Reshaping a nanobody against phosphoribosylglycinamide formyltransferase

The target is phosphoribosylglycinamide formyltransferase, an enzyme of purine biosynthesis, from the Patescibacteria group. The sequence used here may be one domain of the protein: MNTKTPKNIAVFVSGTGSNFEAMLDKHIPVKLVVADRPCKALDRAKEVGIPTELIERKNFGVTFDRGLYTQKILEVLRTNDIHLVAMAGFMTILGESLFTEYDGFILNTHPSLLPLFKGDRAVRDALGAGAKETGCTIHIATARLDDGPILAQRSVPILPNDTTETLHERIKIEERALYPEVLKNILSGNLVLPHRVV

Its binding site combines loops, strands and one face of a helix, with nonpolar side chains lying among charged ones. The binder is a nanobody, which starts as: QVQLQESGGGLVQAGGSLRLSCAASGSTSGINFMGWYRQAPGKEREQVAGIRKGGTTDYADSVKGRFTISRDNDTVYLQMNSLKPEDTAVYYCAAMALSSTLPNYVKWYWGQGTQVTVSS

Computed backbone of the complex, before any changes:
Amino acid sequence: MNTKTPKNIAVFVSGTGSNFEAMLDKHIPVKLVVADRPCKALDRAKEVGIPTELIERKNFGVTFDRGLYTQKILEVLRTNDIHLVAMAGFMTILGESLFTEYDGFILNTHPSLLPLFKGDRAVRDALGAGAKETGCTIHIATARLDDGPILAQRSVPILPNDTTETLHERIKIEERALYPEVLKNILSGNLVLPHRVV
Amino acid sequence: QVQLQESGGGLVQAGGSLRLSCAASGSTSGINFMGWYRQAPGKEREQVAGIRKGGTTDYADSVKGRFTISRDNDTVYLQMNSLKPEDTAVYYCAAMALSSTLPNYVKWYWGQGTQVTVSS
């Protein structure tokens, strides 16, 4: 066998961590939780005994050294022998070196039926377009936001009285089911990632 | 299991119009998205327009108001008006289908491409 299924997962969080919680509920073997700020998801990881790394971002403006920050992330990933990264509400945009070193092994979720409605207004844009449905997409993250290979999708209806908030919550319900399922299929070898095997 | 055949490309003067067609054949029942992509020499392939099975559309900012995507069953069309030299590219049809192998697994199919050349 000349291929190896990735085993060691790091989850990247910045906030409440509803997808991280769903991964725990579905028994995904998370090896490391990385956060860019103190957050509830980080506290939850400590509570359940999962190793954590807080790589705190002190700077949010134009003086932020994304390259240096990304190198700190890479050092942590290497030290912990991480094979797969799951972005789960991580809000810092990371530099190209991460996407080069982990090419094909960084996952993200987006609250639209990609390739429609890329960008940070995806839920509002789908609602404003008068669509009858939207959804969530699990995809490989690359340096180009929302543009990597799509792995899985799940649709939700858009209801007549939806607001951005009610629609987003409906999307998150399906996202919390889909993301752990994709991880299970990757870990079992049922879903082979499209890039270089580890 | 899905084949895509593009047609309608060609040479046109700036300000002119073209209509591209893409017919999908084969195991098409799982297709839930079709779209047009383009690649100019030396550039990466970029999304131009897409349409979901339920009729929802989206466009690249560079073509909004000039291009219209539409679908009739398994054939998708791209009406291109007010064409500019910058629209010169090979245009590819793409379709996205869910695979029965895994829940929500997505498979992409691509056409061979059709050349659009807009002269000034």

Residues are numbered sequentially along each chain, without an antibody numbering scheme. All structures and changes in binding are computed, and none is measured.

At the start, the binder gathers around a target loop running from L113 to F117. Binder F33, in CDR1, rests on target P115 and L116. From CDR2, R52, T56 and D58 meet the same loop, and R52 forms a salt bridge with target E133. In CDR3, Y105, V106 and W108 lie against target L191, I150 and P115 respectively, while framework E44 pairs with target R144. Each candidate carries one or more swaps in the binder and is compared with its parent, the best design so far.

The first candidate, N104G in CDR3, ranks about the same as its parent. The asparagine only grazes target L151 and A152, and glycine does likewise while also brushing L191. The side chain seems to contribute little in this pose, and the starting design remains the parent.

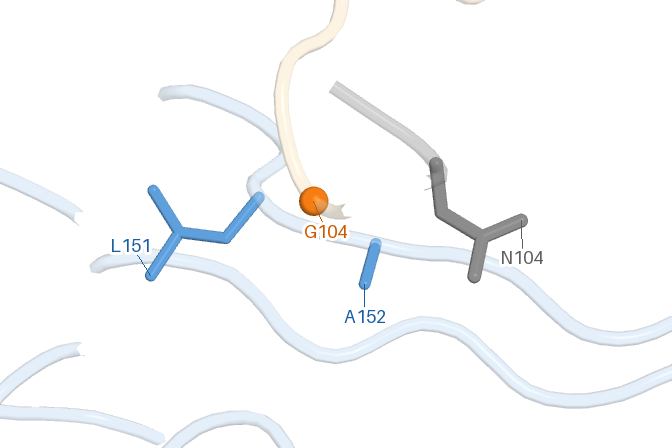
N104G near target L151 and A152, with the old binder laid onto the new pose, the old side chain in gray, the new residue in orange and target residues in blue. Throughout, dashed lines are the polar contacts of just the one model drawn; a bond that most other predictions lack is treated as absent in the text.

G50Q, in CDR2, brings a large predicted loss. The glycine sits just within reach of target L116, and with glutamine the binder can no longer be placed reliably. There may be no room for a long side chain here, so glycine stays.

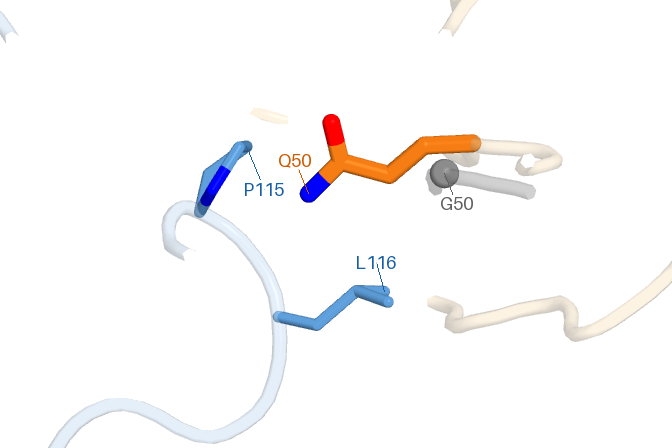
G50Q beside target P115 and L116.

Combining F33L in CDR1 with L102I and N104H in CDR3 gives a candidate that ranks far worse. In the parent, F33 lies against target P115 and L116, whereas L102 has no lasting contact and N104 only a faint one. The candidate has no dependable pose to inspect. Losing the aromatic ring is a plausible cause, but the swaps cannot be separated, and all are dropped.

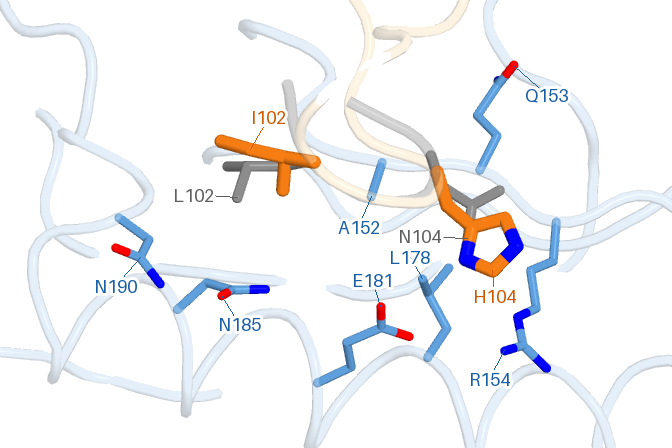
N104H and L102I, with target residues including Q153, R154, E181 and N190.

With Y105F in CDR3, the nanobody is predicted to bind better. Tyrosine leans on target L191, while phenylalanine keeps that contact and also settles against A152 on a strand and E181, V182 and N185 on the helix. Removing the hydroxyl probably lets the ring enter this space without burying a polar group. Its neighbors engage too: binder N104 meets target R154 and hydrogen-bonds to E181, and binder V106 forms a backbone hydrogen bond with target L151. This candidate becomes the parent.

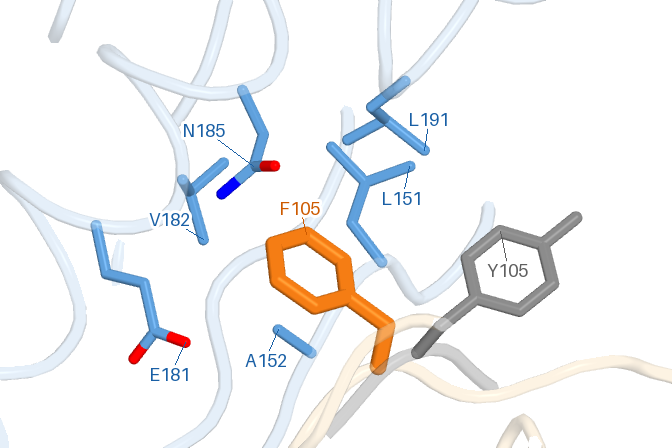
Y105F among target A152, E181, V182, N185 and L191.

N104Y leaves predicted binding essentially unchanged. Tyrosine gives up the asparagine's hydrogen bond to target E181 and its contact with L178, but preserves the packing against R154 and a backbone hydrogen bond with Q153. Together with the earlier glycine result, this suggests that side-chain identity matters little here. The parent keeps N104.

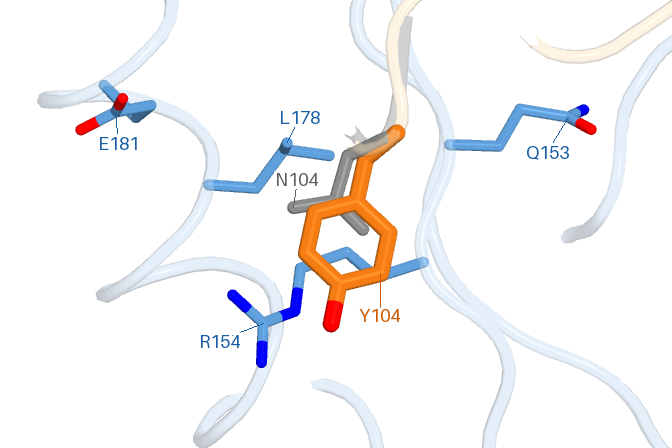
N104Y with target Q153, R154, L178 and E181.

For P103Y, one position earlier in CDR3, the predicted effect is negative. Proline skims target E181, tyrosine finds no stable partner, and binder W108 loses its contact with target I150. Because proline restricts the backbone, it may help by shaping CDR3 even though it hardly meets the target. It is retained.

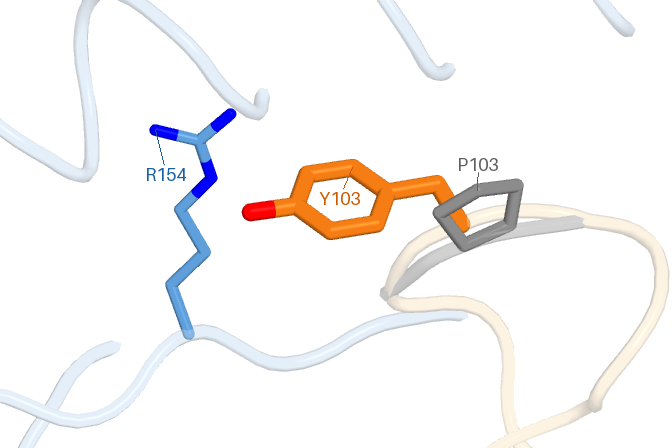
P103Y shown with target R154.

The CDR1 swap F33P ranks far worse. The parent's ring covers target P115 and L116, while the proline candidate yields no trustworthy complex. Proline offers much less nonpolar surface and removes a backbone hydrogen-bond donor, and either could account for the result. The swap is discarded.

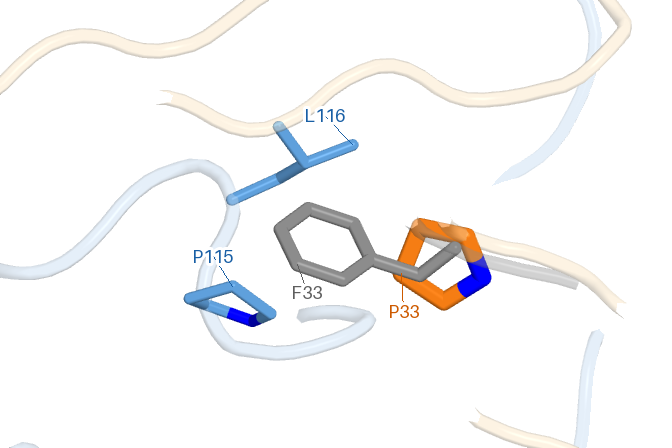
F33P next to target P115 and L116.

F105Q produces a predicted loss. Glutamine still reaches target L191 but gives up the ring's packing against A152, E181, V182 and N185. A flexible, polar side chain appears poorly suited to the space between strand and helix, and F105 stays.

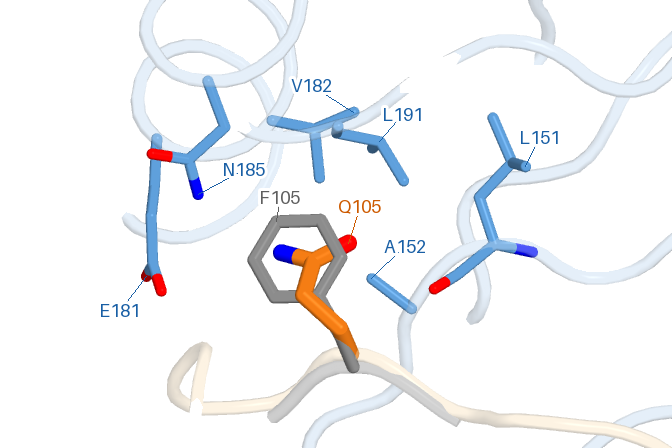
F105Q with target A152, E181, V182, N185 and L191.

A candidate carrying T56S in CDR2, with P103V and N104G in CDR3, is predicted to bind worse. Threonine contacts target L116, F117 and A131, whereas serine, lacking its methyl group, merely brushes L116. Position 103 trades a faint contact with target E181 for one with R154. G104 keeps the backbone bond to target Q153 but loses the contacts with R154, L178 and E181. Elsewhere, binder F33 leaves target L116, and the salt bridges of binder E44 and R52 disappear. The disruption is too widespread to assign to one swap, and none is kept.

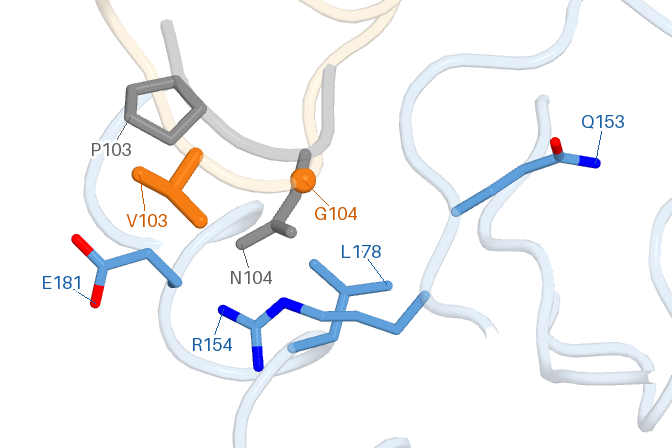
N104G and P103V near target Q153, R154, L178 and E181.

N32Y, in CDR1, has a strongly negative predicted effect. A glancing contact with target Q153 becomes a hydrogen bond, while binder R52 loses its own bond to Q153. Binder W108 also gains contact with target V197, and W110 with V197 and V198. These changes do not explain so large a loss, a reminder that added contacts need not make a better design. The parent is unchanged.

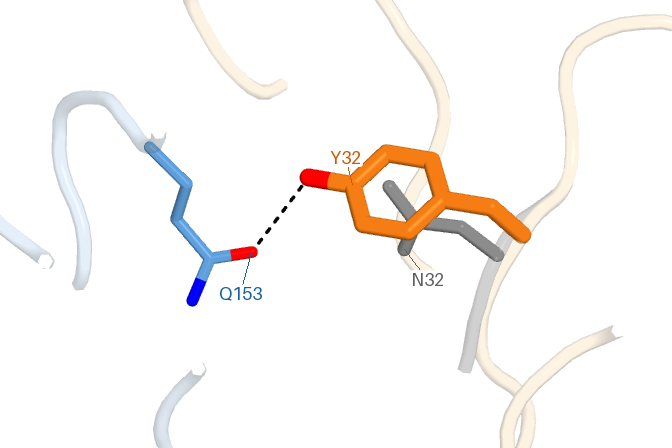
N32Y beside target Q153.

With F33V, the candidate is predicted to bind far worse. The phenylalanine that rests on target P115 and L116 is gone, and no reliable pose emerges. Valine is nonpolar but short and branched, so hydrophobicity alone seems insufficient. As the proline result also suggests, the reach and flat face of the ring probably matter, and F33 is kept.

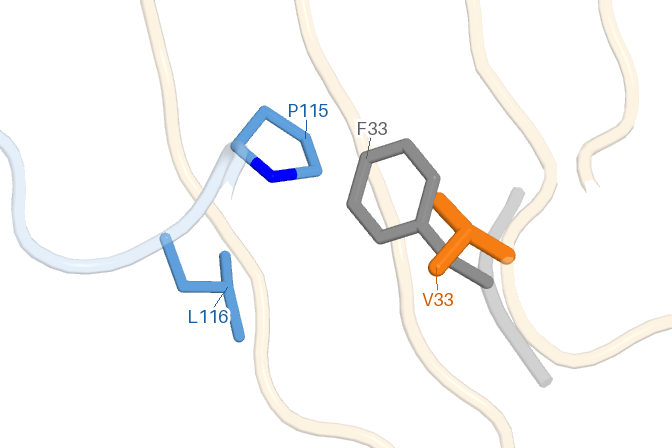
F33V with target P115 and L116.

N32D ranks worse than the parent. Where asparagine lightly touches target Q153, aspartate puts a negative charge close to target E133. Binder R52 loses its salt bridge to E133 and instead hydrogen-bonds to the backbone of target L113 and L114. Repulsion and the lost charge pair likely outweigh those new bonds, and the swap is set aside.

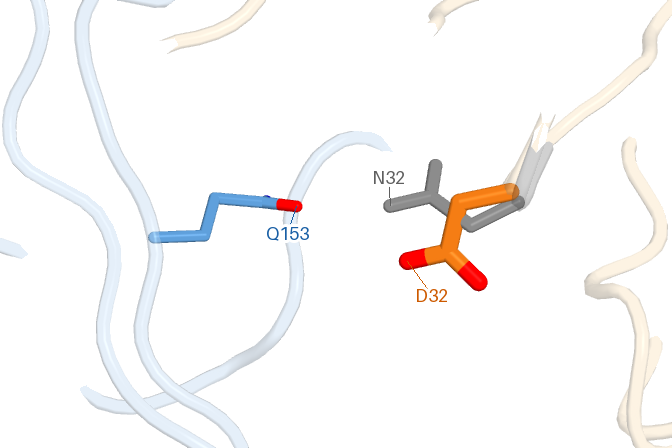
N32D shown with target Q153.

D58N, in CDR2, gives a predicted gain. Both residues lie against target L116, but the hydrogen bond moves from the backbone of target F117 to that of P115. Unlike charged aspartate, asparagine can donate a hydrogen bond to a backbone carbonyl, and a neutral amide may be easier to bury beside this nonpolar loop. Although binder W108 loses its packing against P115, the candidate becomes the new parent, carrying Y105F and D58N.

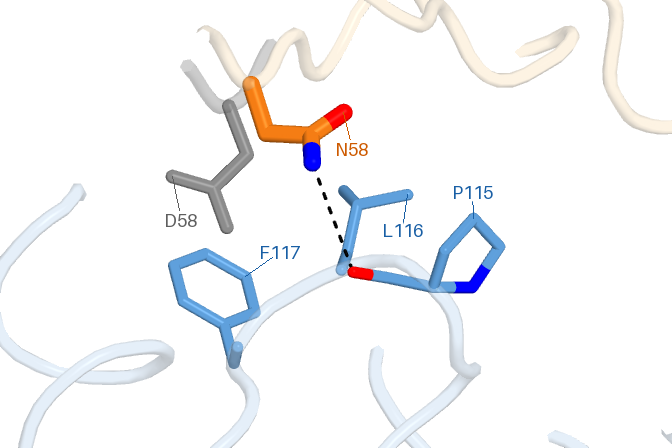
D58N alongside target P115, L116 and F117.

For F105G, the predicted loss is large. The ring's contacts with target A152, E181, V182, N185 and L191 vanish, leaving only a light touch on L151. Binder V106 loses its backbone bond to L151, R52 its salt bridge, and framework Q47 its contact with target P115. A new contact between binder L102 and target N185 does not compensate. The ring appears to steady the interface well beyond its own surroundings, and it stays.

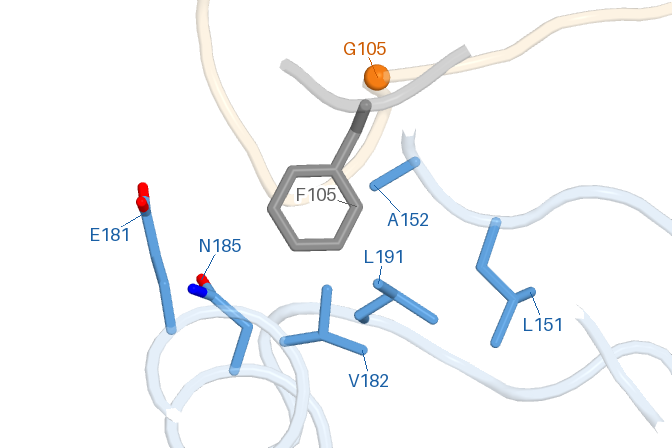
F105G among target L151, A152, E181, V182, N185 and L191.

Together, F33W, R52Y and F105L, one in each CDR, rank far worse. Tryptophan maintains the contact with target P115. Tyrosine keeps the arginine's contacts with target L113, L116 and Q153 and adds hydrogen bonds to the backbone of L113 and L114, but cannot form the salt bridge with E133. Leucine only skims the space that F105 fills, and binder N58 loses its bond to P115. The missing charge pair and looser packing are both plausible causes, though neither is isolated. The parent stands.

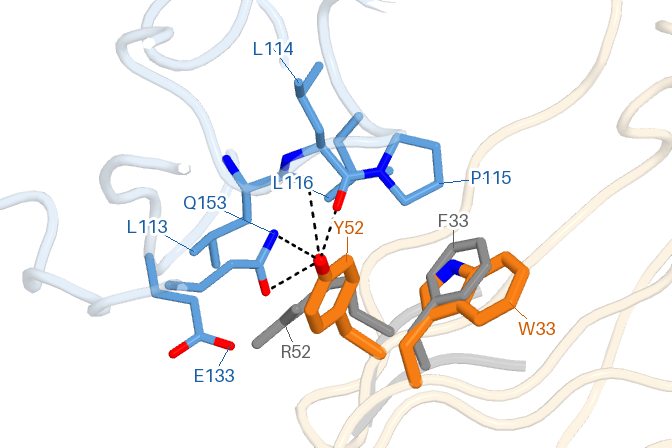
R52Y and F33W with target L113, L114, P115, L116, E133 and Q153.

The predicted effect of T57Q in CDR2, combined with L102T and F105I in CDR3, is negative. Position 57 grazes target L116 either way. L102 rests on target N190, whereas threonine just brushes N185. Of the phenylalanine's partners, isoleucine retains only target L191. This resembles the glutamine result at 105, although the other swaps may contribute, and none carries forward.

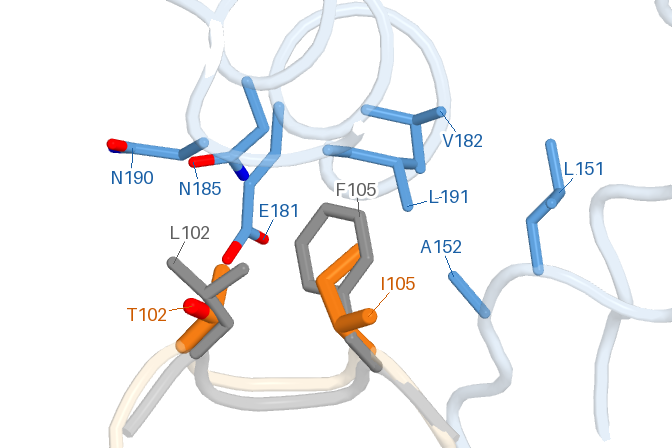
F105I and L102T, with target residues including A152, V182, N185, N190 and L191.

A candidate with G30S and N32L in CDR1 and S100A in CDR3 ranks better. None of these positions holds a steady target contact in the parent. Afterward, only L32 lightly touches target Q153, and binder Q47 loses its packing against target P115. The contacts do not explain the gain, which might reflect a change in the binder's own loop conformations. The three swaps are kept as a group.

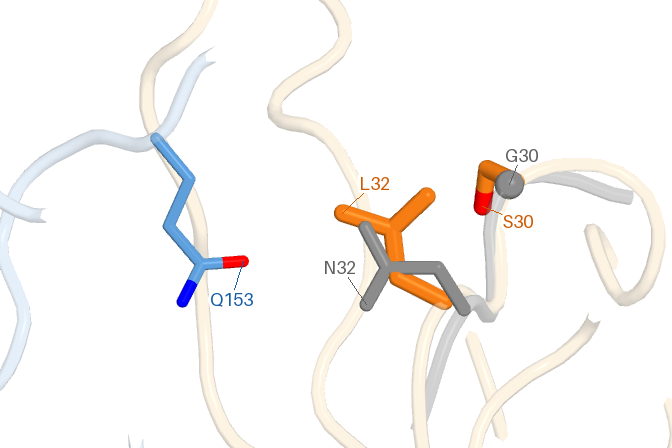
N32L and G30S shown with target Q153.

This candidate is the best design overall, carrying G30S, N32L, D58N, S100A and Y105F. It is predicted to bind far better than the start, and its interface is modelled with confidence. Its sequence is: QVQLQESGGGLVQAGGSLRLSCAASGSTSSILFMGWYRQAPGKEREQVAGIRKGGTTNYADSVKGRFTISRDNDTVYLQMNSLKPEDTAVYYCAAMALSATLPNFVKWYWGQGTQVTVSS

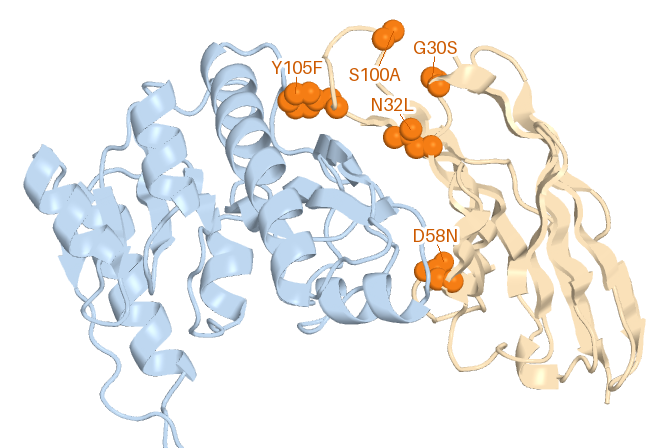
The whole final complex, with the target in pale blue, the binder in pale orange and the side chains that differ from the start as orange spheres.

The predictions favor a binder that holds both the target's L113 to F117 loop and the region between its strand and helix. At the loop, they favor phenylalanine at binder position 33 against target P115, and neutral asparagine at 58 bonding to the P115 backbone. The best design also retains T56 against target L116 and F117, and R52 paired with target E133, although these two are changed only in combinations. Its salt bridge from E44 to target R144 is never tested directly.

Between strand and helix, the clearest predicted preference is for phenylalanine at binder position 105, a ring without a hydroxyl, seated among target A152, V182, N185 and L191. Flanking it, binder N104 and V106 bond backbone to backbone with target Q153 and L151, and L102 lies against target N190 and L191. The side chain at 104 appears tolerant of change, while proline is preferred to tyrosine at 103.

The predictions argue against small or polar replacements at binder position 105, valine or proline at 33, glutamine in place of G50, and tyrosine or aspartate at 32, where a negative charge lies close to target E133. Leucine at 32 is favored as part of a group with S30 and A100, with no evidence for which of them supplies the gain.